# Designing a minibinder for a DUF1934 domain-containing protein from Selenomonadaceae

Target sequence: MKGGEVHVSLIGRQVDAAGEESRIALSVRGRRFLRGESRYVSYDDTELIEGETVPTVLRLGTDRIMLQRRGVVRFAQHFAHGEERRSNYHTPYGTLPITTRTRRLRMRTLPDGAEEAYIFYTLYVDGVRQSDNTLEIRIEPR

Starting binder, the first template: SKLLGRLLKAPGLTPEFRLKIMPRFAKNIYERYKRLKKAGSSASEEEIRETKELYEEVVKDMKEFIKEMKRKS

A model of the two together, with the target as the first chain:
């Protein structure tokens, strides 16, 4: 299956356990490929880390999403409703084991081929809650 | 450059936890530097220099972050 050009819109909201809120908004060109029952969306994330471009892949499954970063930070987050998954957050300075608890996942495909996802998850390190996070993702055909 | 701080903030770690992590990363890098120095001819001078620079960057980032935390308290 050949890939198609898409527009990727992402709004991230984070509230850490100390009450500090942060938001990012991303609007970039990407590509979408279909493999089996999954859609893969690749894009370069310039908003996650100021001054860095982070190659990123989303795998959109039937009832789950995998988010993978392949740049200055390297890790994968697996989202599926009610699941708790561990992963390693790799940096040039060291590696952190993190845990992602997916509180809610909603996904839909629109008639024009656009896809929308909403992810609400809690991040933990060493069993200690660090933040509540929402990701609102929209993938639009070009 | 405050790169380490930004890398730890990105996944959503609290400021307090980031301060706990930074010394551990600094120690790991310093121990790597010491091992490279002791390895003699099996480690390149460039690798030794790069590791020392990485350590110094982390220490600088920690000091800057501590200052930022004090201004906000």
């Amino acid at each position: 299956m050949k890939g198609g050009e898409v527009h990727v819109s992402l709004i991230g909201r984070q509230v850490d356990a100390a009450g500090e809120e942060s938001r990012i908004a991303l609007s970039v060109r990407g590509r979408r490929f279909l493999r089996g029952e999954s859609r893969y969306v690749s894009y370069d994330d310039t908003e996650l880390i100021e001054g860095e471009t982070v190659p990123t892949v989303l795998r959109l499954g039937t009832d789950r999403i995998m988010l993978q970063r392949r740049g200055v930070v390297r890790f994968a987050q697996h989202f599926a409703h009610g699941e708790e998954r561990r992963s390693n957050y790799h940096t040039p300075y060291g590696t952190l084991p993190i845990t992602t608890r997916t509180r809610r996942l909603r996904m839909r495909t629109l008639p024009d081929g656009a896809e929308e996802a909403y992810i609400f998850y809690t991040l933990y390190v060493d069993g200690v809650r660090q933040s509540d996070n929402t990701l609102e993702i929209r993938i639009e055909p070009r | 450059s405050k790169l380490l701080g930004r890398l730890l903030k990105a996944p959503g770690l609290t400021p307090e936890f980031r301060l706990k992590i930074m010394p551990r990363f600094a120690k790991n890098i310093y121990e790597r530097y010491k091992r490279l120095k002791k390895a003699g001819s099996s480690a390149s001078e460039e690798e030794i220099r790069e590791t020392k620079e990485l350590y110094e960057e982390v220490v600088k980032d920690m000091k800057e972050f501590i200052k930022e935390m004090k201004r906000k308290s």

All structures and binding outcomes here are computed predictions, not measurements.

## F25V

What happens when valine replaces Phe25 in the binder's second helix?

The design ranks far worse. Phe25 rests against the target's Tyr93 and Gly94, and with valine no reliable complex is predicted. The small side chain probably cannot cover this patch.

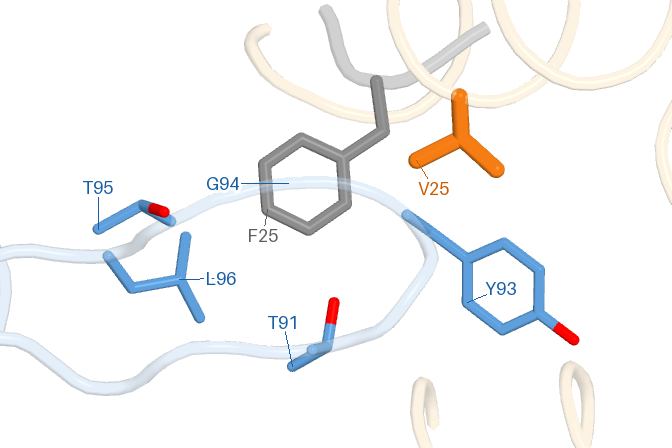
F25V beside target residues including Tyr93 and Gly94, with the old side chain gray, the new one orange and the target's residues blue. In every panel, a dashed line is a polar contact in that particular model; the description keeps to bonds found in a majority of the models.

## R6V

How does valine fare in place of Arg6, in the first helix?

It underperforms in silico. Arg6 hydrogen-bonds to the backbone of the target's Glu50, whereas valine only grazes Ile49. A branched, nonpolar side chain may suit this helical position poorly.

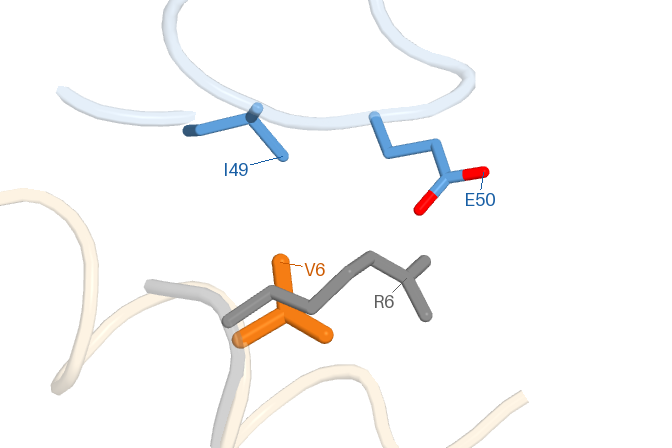
R6V near the target's Ile49 and Glu50.

## F25S

What does serine do at binder position 25?

It brings a large predicted loss. As with valine, no dependable binding arrangement emerges. Small, polar serine is presumably no substitute for a ring lying against the target's Tyr93 and Gly94.

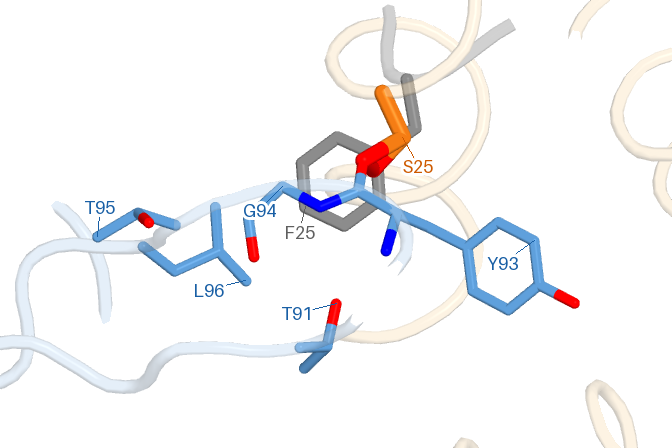
F25S near the target's Tyr93 and Gly94.

## I29F

What follows when Ile29, in the second helix, becomes phenylalanine?

This design ranks far below the template. Ile29 touches the target's Tyr93, but the swap leaves the binder's placement uncertain. A rigid ring may be too bulky here.

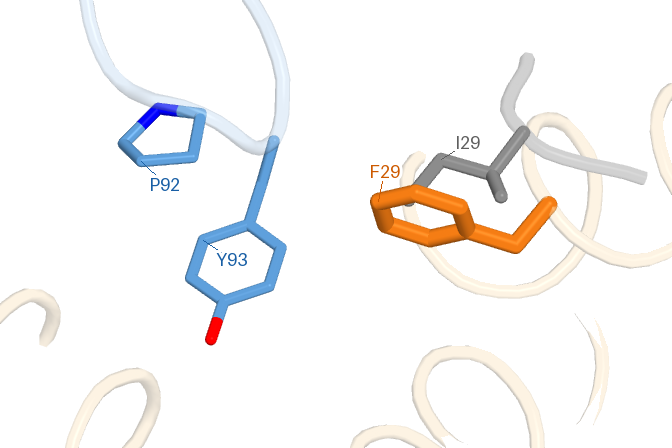
I29F near the target's Pro92 and Tyr93.

## A10L

How does the binder respond to leucine at Ala10, in the first helix?

The modelled interaction gets much weaker. Alanine sits against the target's Leu48, while leucine meets Tyr89 instead. New contacts elsewhere do not compensate, which suggests that this spot needs a small residue.

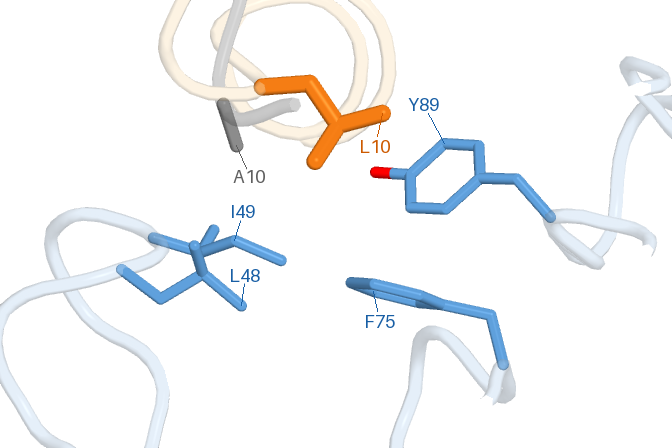
A10L near the target's Leu48 and Tyr89.

## R6N

What if the binder's Arg6 becomes asparagine?

The ranking is essentially unchanged. Asparagine only brushes the target's Ile49 and Glu50, so the hydrogen bond to Glu50 appears dispensable. Valine's setback may instead reflect its branching or lack of polarity.

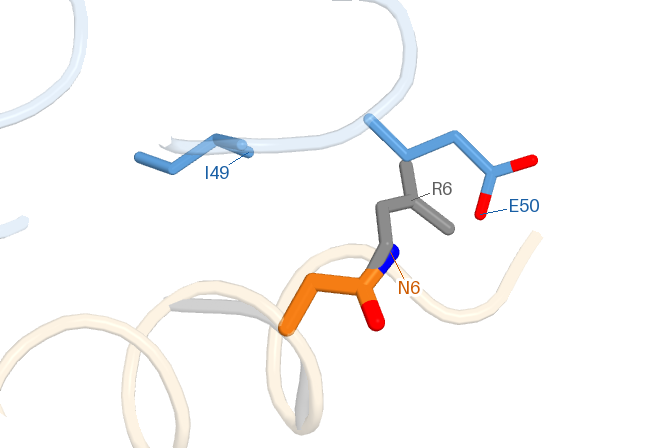
R6N near the target's Ile49 and Glu50.

## P11V

What comes of swapping Pro11, at the end of the first helix, for valine?

The design outperforms the template in silico and replaces it. Proline touches the target's Tyr89, and valine reaches Phe75 as well, plausibly fitting this aromatic patch better. Elsewhere, the binder's Leu13 and Phe17 pick up the target's Val125 and Val128 respectively, and its Arg24 forms a salt bridge with Asp126.

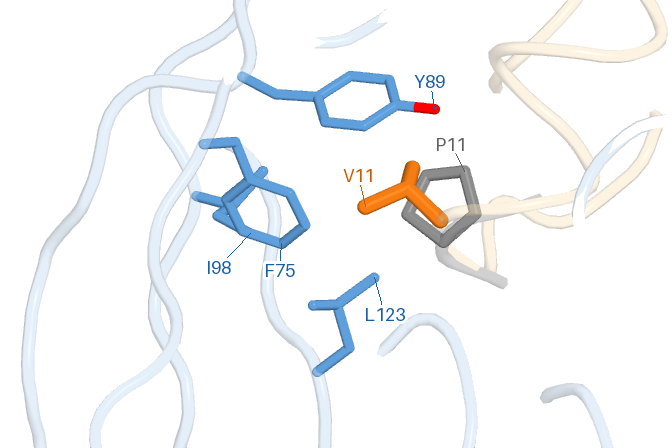
P11V near the target's Phe75, Tyr89, Ile98 and Leu123.

## L8V

How does valine compare with Leu8 in the first helix?

It ranks far worse. Leu8 scarcely reaches the target's Leu96, and valine makes no consistent contact, which hardly explains so large a drop. The helix may shift, since the binder's Leu7 loses its contact with Ile49 and its backbone hydrogen bond to Tyr89.

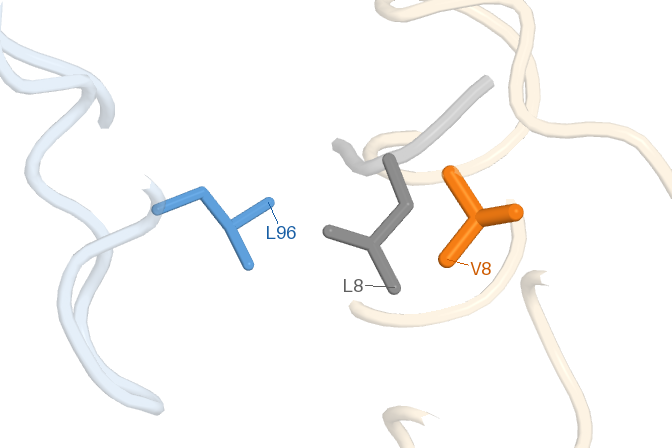
L8V near the target's Leu96.

## F17R

What is the effect of arginine at Phe17, in the second helix?

The prediction holds about level, so the template keeps phenylalanine. That ring lies against the target's Val125, Asp126, Val128 and Gln130. Arginine retains Val128 and hydrogen-bonds to Gln130, so its long chain and polar tip may offset the lost packing.

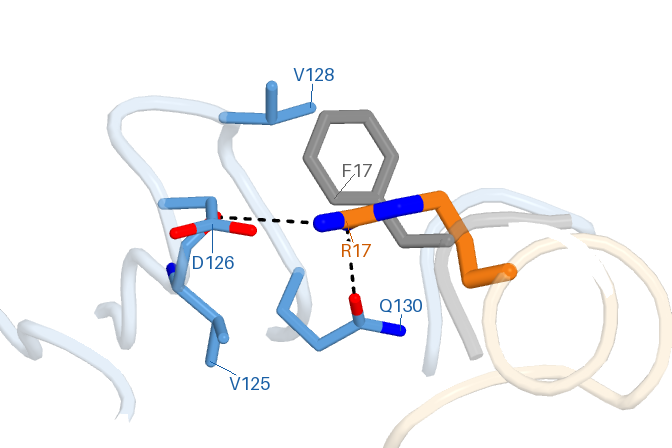
F17R near the target's Val125, Asp126, Val128 and Gln130.

## R24E

What happens when glutamate reverses the charge of Arg24, in the second helix?

The design ranks about the same. The salt bridge to the target's Asp126 disappears and glutamate finds no lasting partner, so that bridge seems to contribute little.

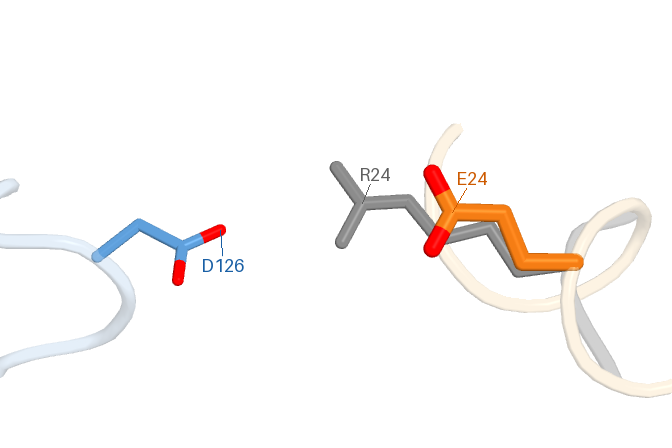
R24E near the target's Asp126.

## V11T

How does threonine fare in place of the binder's Val11?

The result is a large predicted loss. Threonine keeps the target's Tyr89 but loses Phe75. It has nearly valine's shape, with a hydroxyl replacing a methyl, so polarity is the likely problem on this hydrophobic patch.

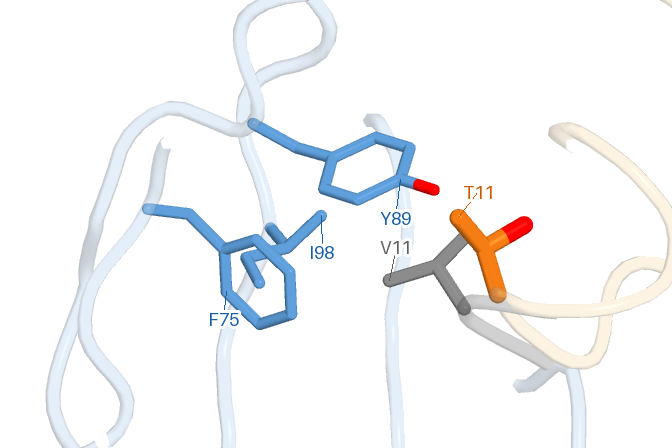
V11T near the target's Phe75, Tyr89 and Ile98.

## F25L

What about leucine at the binder's Phe25?

The modelled interaction weakens sharply. In the current template, phenylalanine spans the target's Tyr93, Gly94 and Thr95, whereas leucine holds only Tyr93. Taken with valine and serine, this suggests that the site needs a broad, flat ring.

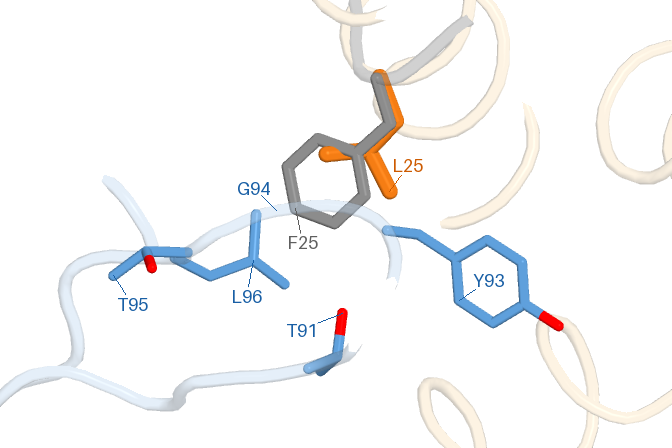
F25L near the target's Tyr93, Gly94 and Thr95.

## L4K

What does lysine do in place of Leu4, early in the first helix?

The design badly underperforms in silico. Leu4 nestles against the target's Tyr93, and with lysine no trustworthy complex is predicted. A charge probably disrupts the nonpolar packing around that ring.

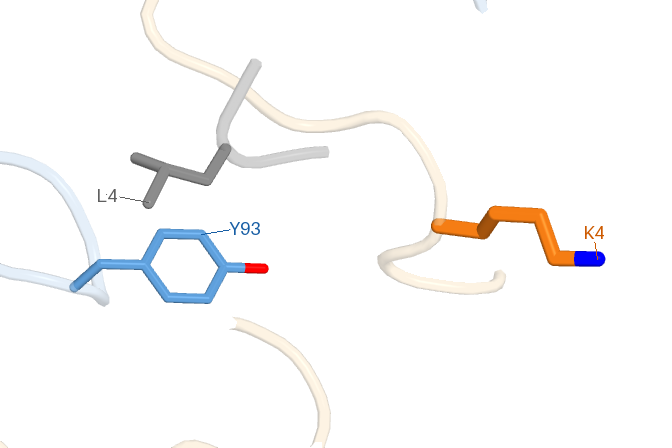
L4K, laid onto the earlier design's pose, near the target's Tyr93.

## R24K

What if the binder's Arg24 becomes lysine?

There is no clear predicted change. Lysine keeps the positive charge but makes no stable contact with the target's Asp126. As with glutamate, the salt bridge appears optional.

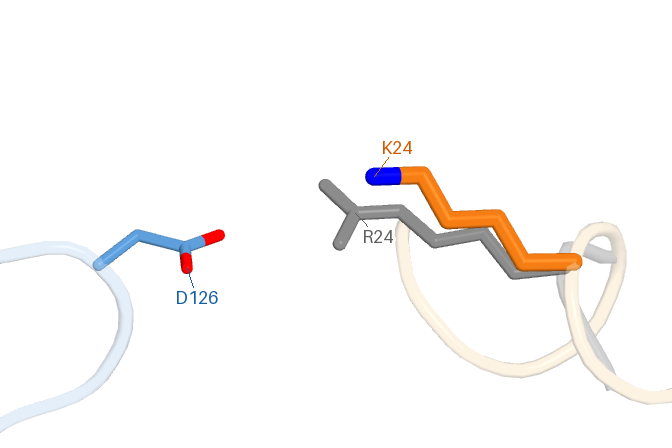
R24K near the target's Asp126.

## I29L

How does leucine compare with the binder's Ile29?

It yields a predicted gain, and this design becomes the template. Both side chains touch the target's Tyr93, and Leu54 in the binder's third helix now also reaches Pro92. Leucine may let the helices settle better here without phenylalanine's bulk.

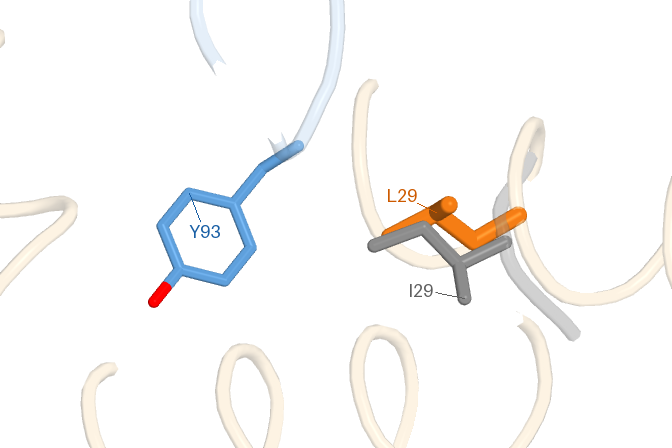
I29L near the target's Tyr93.

## I21V

What follows from shortening Ile21, in the second helix, to valine?

The design ranks level with the template, which keeps isoleucine. Either residue contacts the target's Leu96, so the extra carbon seems unnecessary.

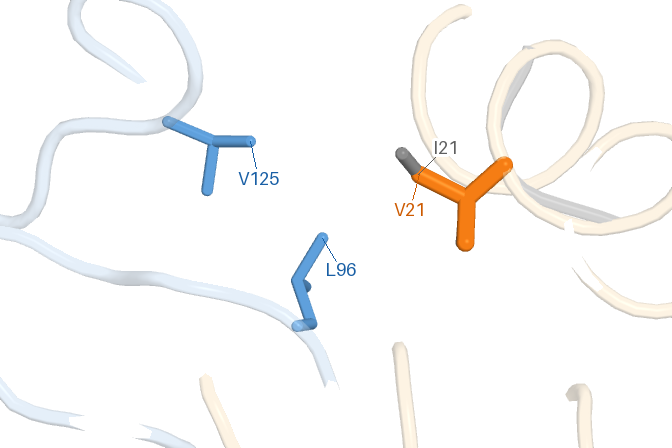
I21V near the target's Leu96 and Val125.

## F17V

How does valine do at the binder's Phe17?

The modelled interaction gets weaker. Valine still meets the target's Val125, Val128 and Gln130, but not Asp126. The contacts lost elsewhere also vanish with arginine, which is tolerated, so valine's short, branched shape is the likelier cause.

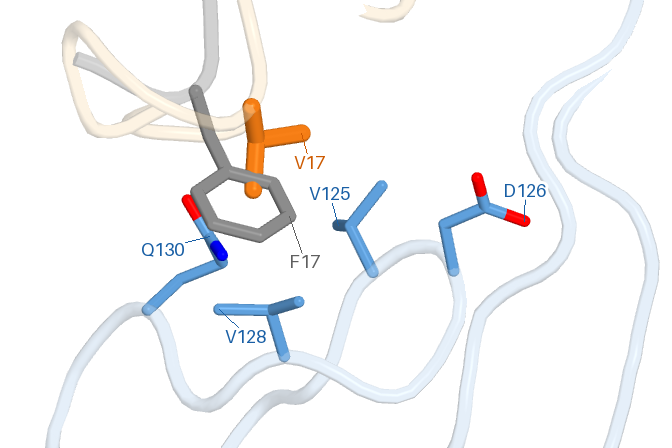
F17V near the target's Val125, Asp126, Val128 and Gln130.

## L13I

What happens when isoleucine replaces Leu13, in the loop between the first two helices?

The ranking barely moves, and leucine stays. Isoleucine keeps the target's Leu96 and trades Val125 for Gln130, suggesting that either nonpolar shape fits.

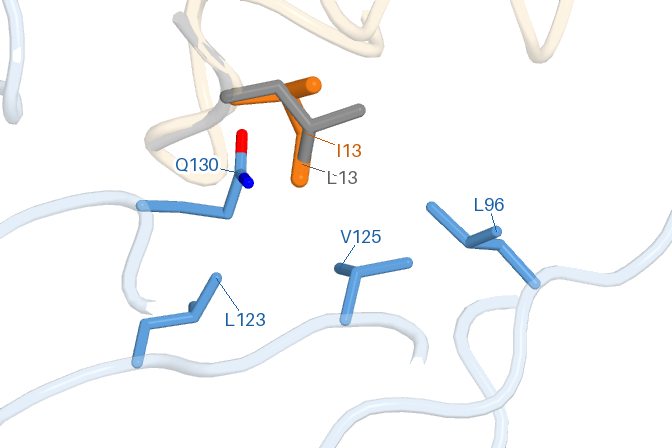
L13I near the target's Leu96, Leu123, Val125 and Gln130.

## The final design

The best design carries P11V and I29L. It ranks far better than the starting binder, and its interface is predicted with confidence.

Final sequence: SKLLGRLLKAVGLTPEFRLKIMPRFAKNLYERYKRLKKAGSSASEEEIRETKELYEEVVKDMKEFIKEMKRKS

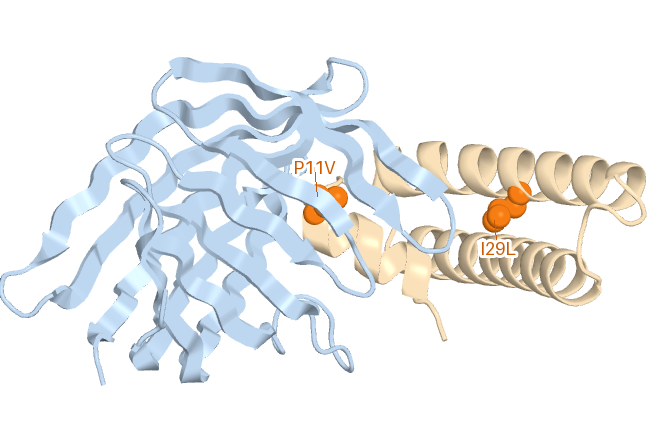
The final complex, with the target pale blue, the binder pale orange and the side chains that differ from the start as orange spheres.

## What this target wants from a binder

The predictions favor a largely nonpolar cradle around the target's Tyr93, built from the binder's Leu3, Leu4, Leu7, Phe25, Leu29, Leu54 and Val58. Position 25 does best with its aromatic ring, position 29 with leucine, and position 4 with leucine rather than lysine.

Further along the first helix, they favor leucine at 8, a small residue at 10 beside the target's Leu48, and nonpolar valine at 11 against Phe75 and Tyr89. Binder position 17, facing Val128 and Gln130, appears to need a large side chain, either phenylalanine or arginine. The binder's Gly12 and Thr14 hydrogen-bond to Ser131 and Gln130 respectively, though no swap tests them.

There is more freedom at binder positions 13 and 21, which accept similar nonpolar residues, at 6, which accepts asparagine, and at 24, which accepts either charge. The predictions argue against shrinking Leu8 or Phe25, adding bulk at 10 or 29, putting valine at 6 or 17, and introducing polarity at 4 or 11.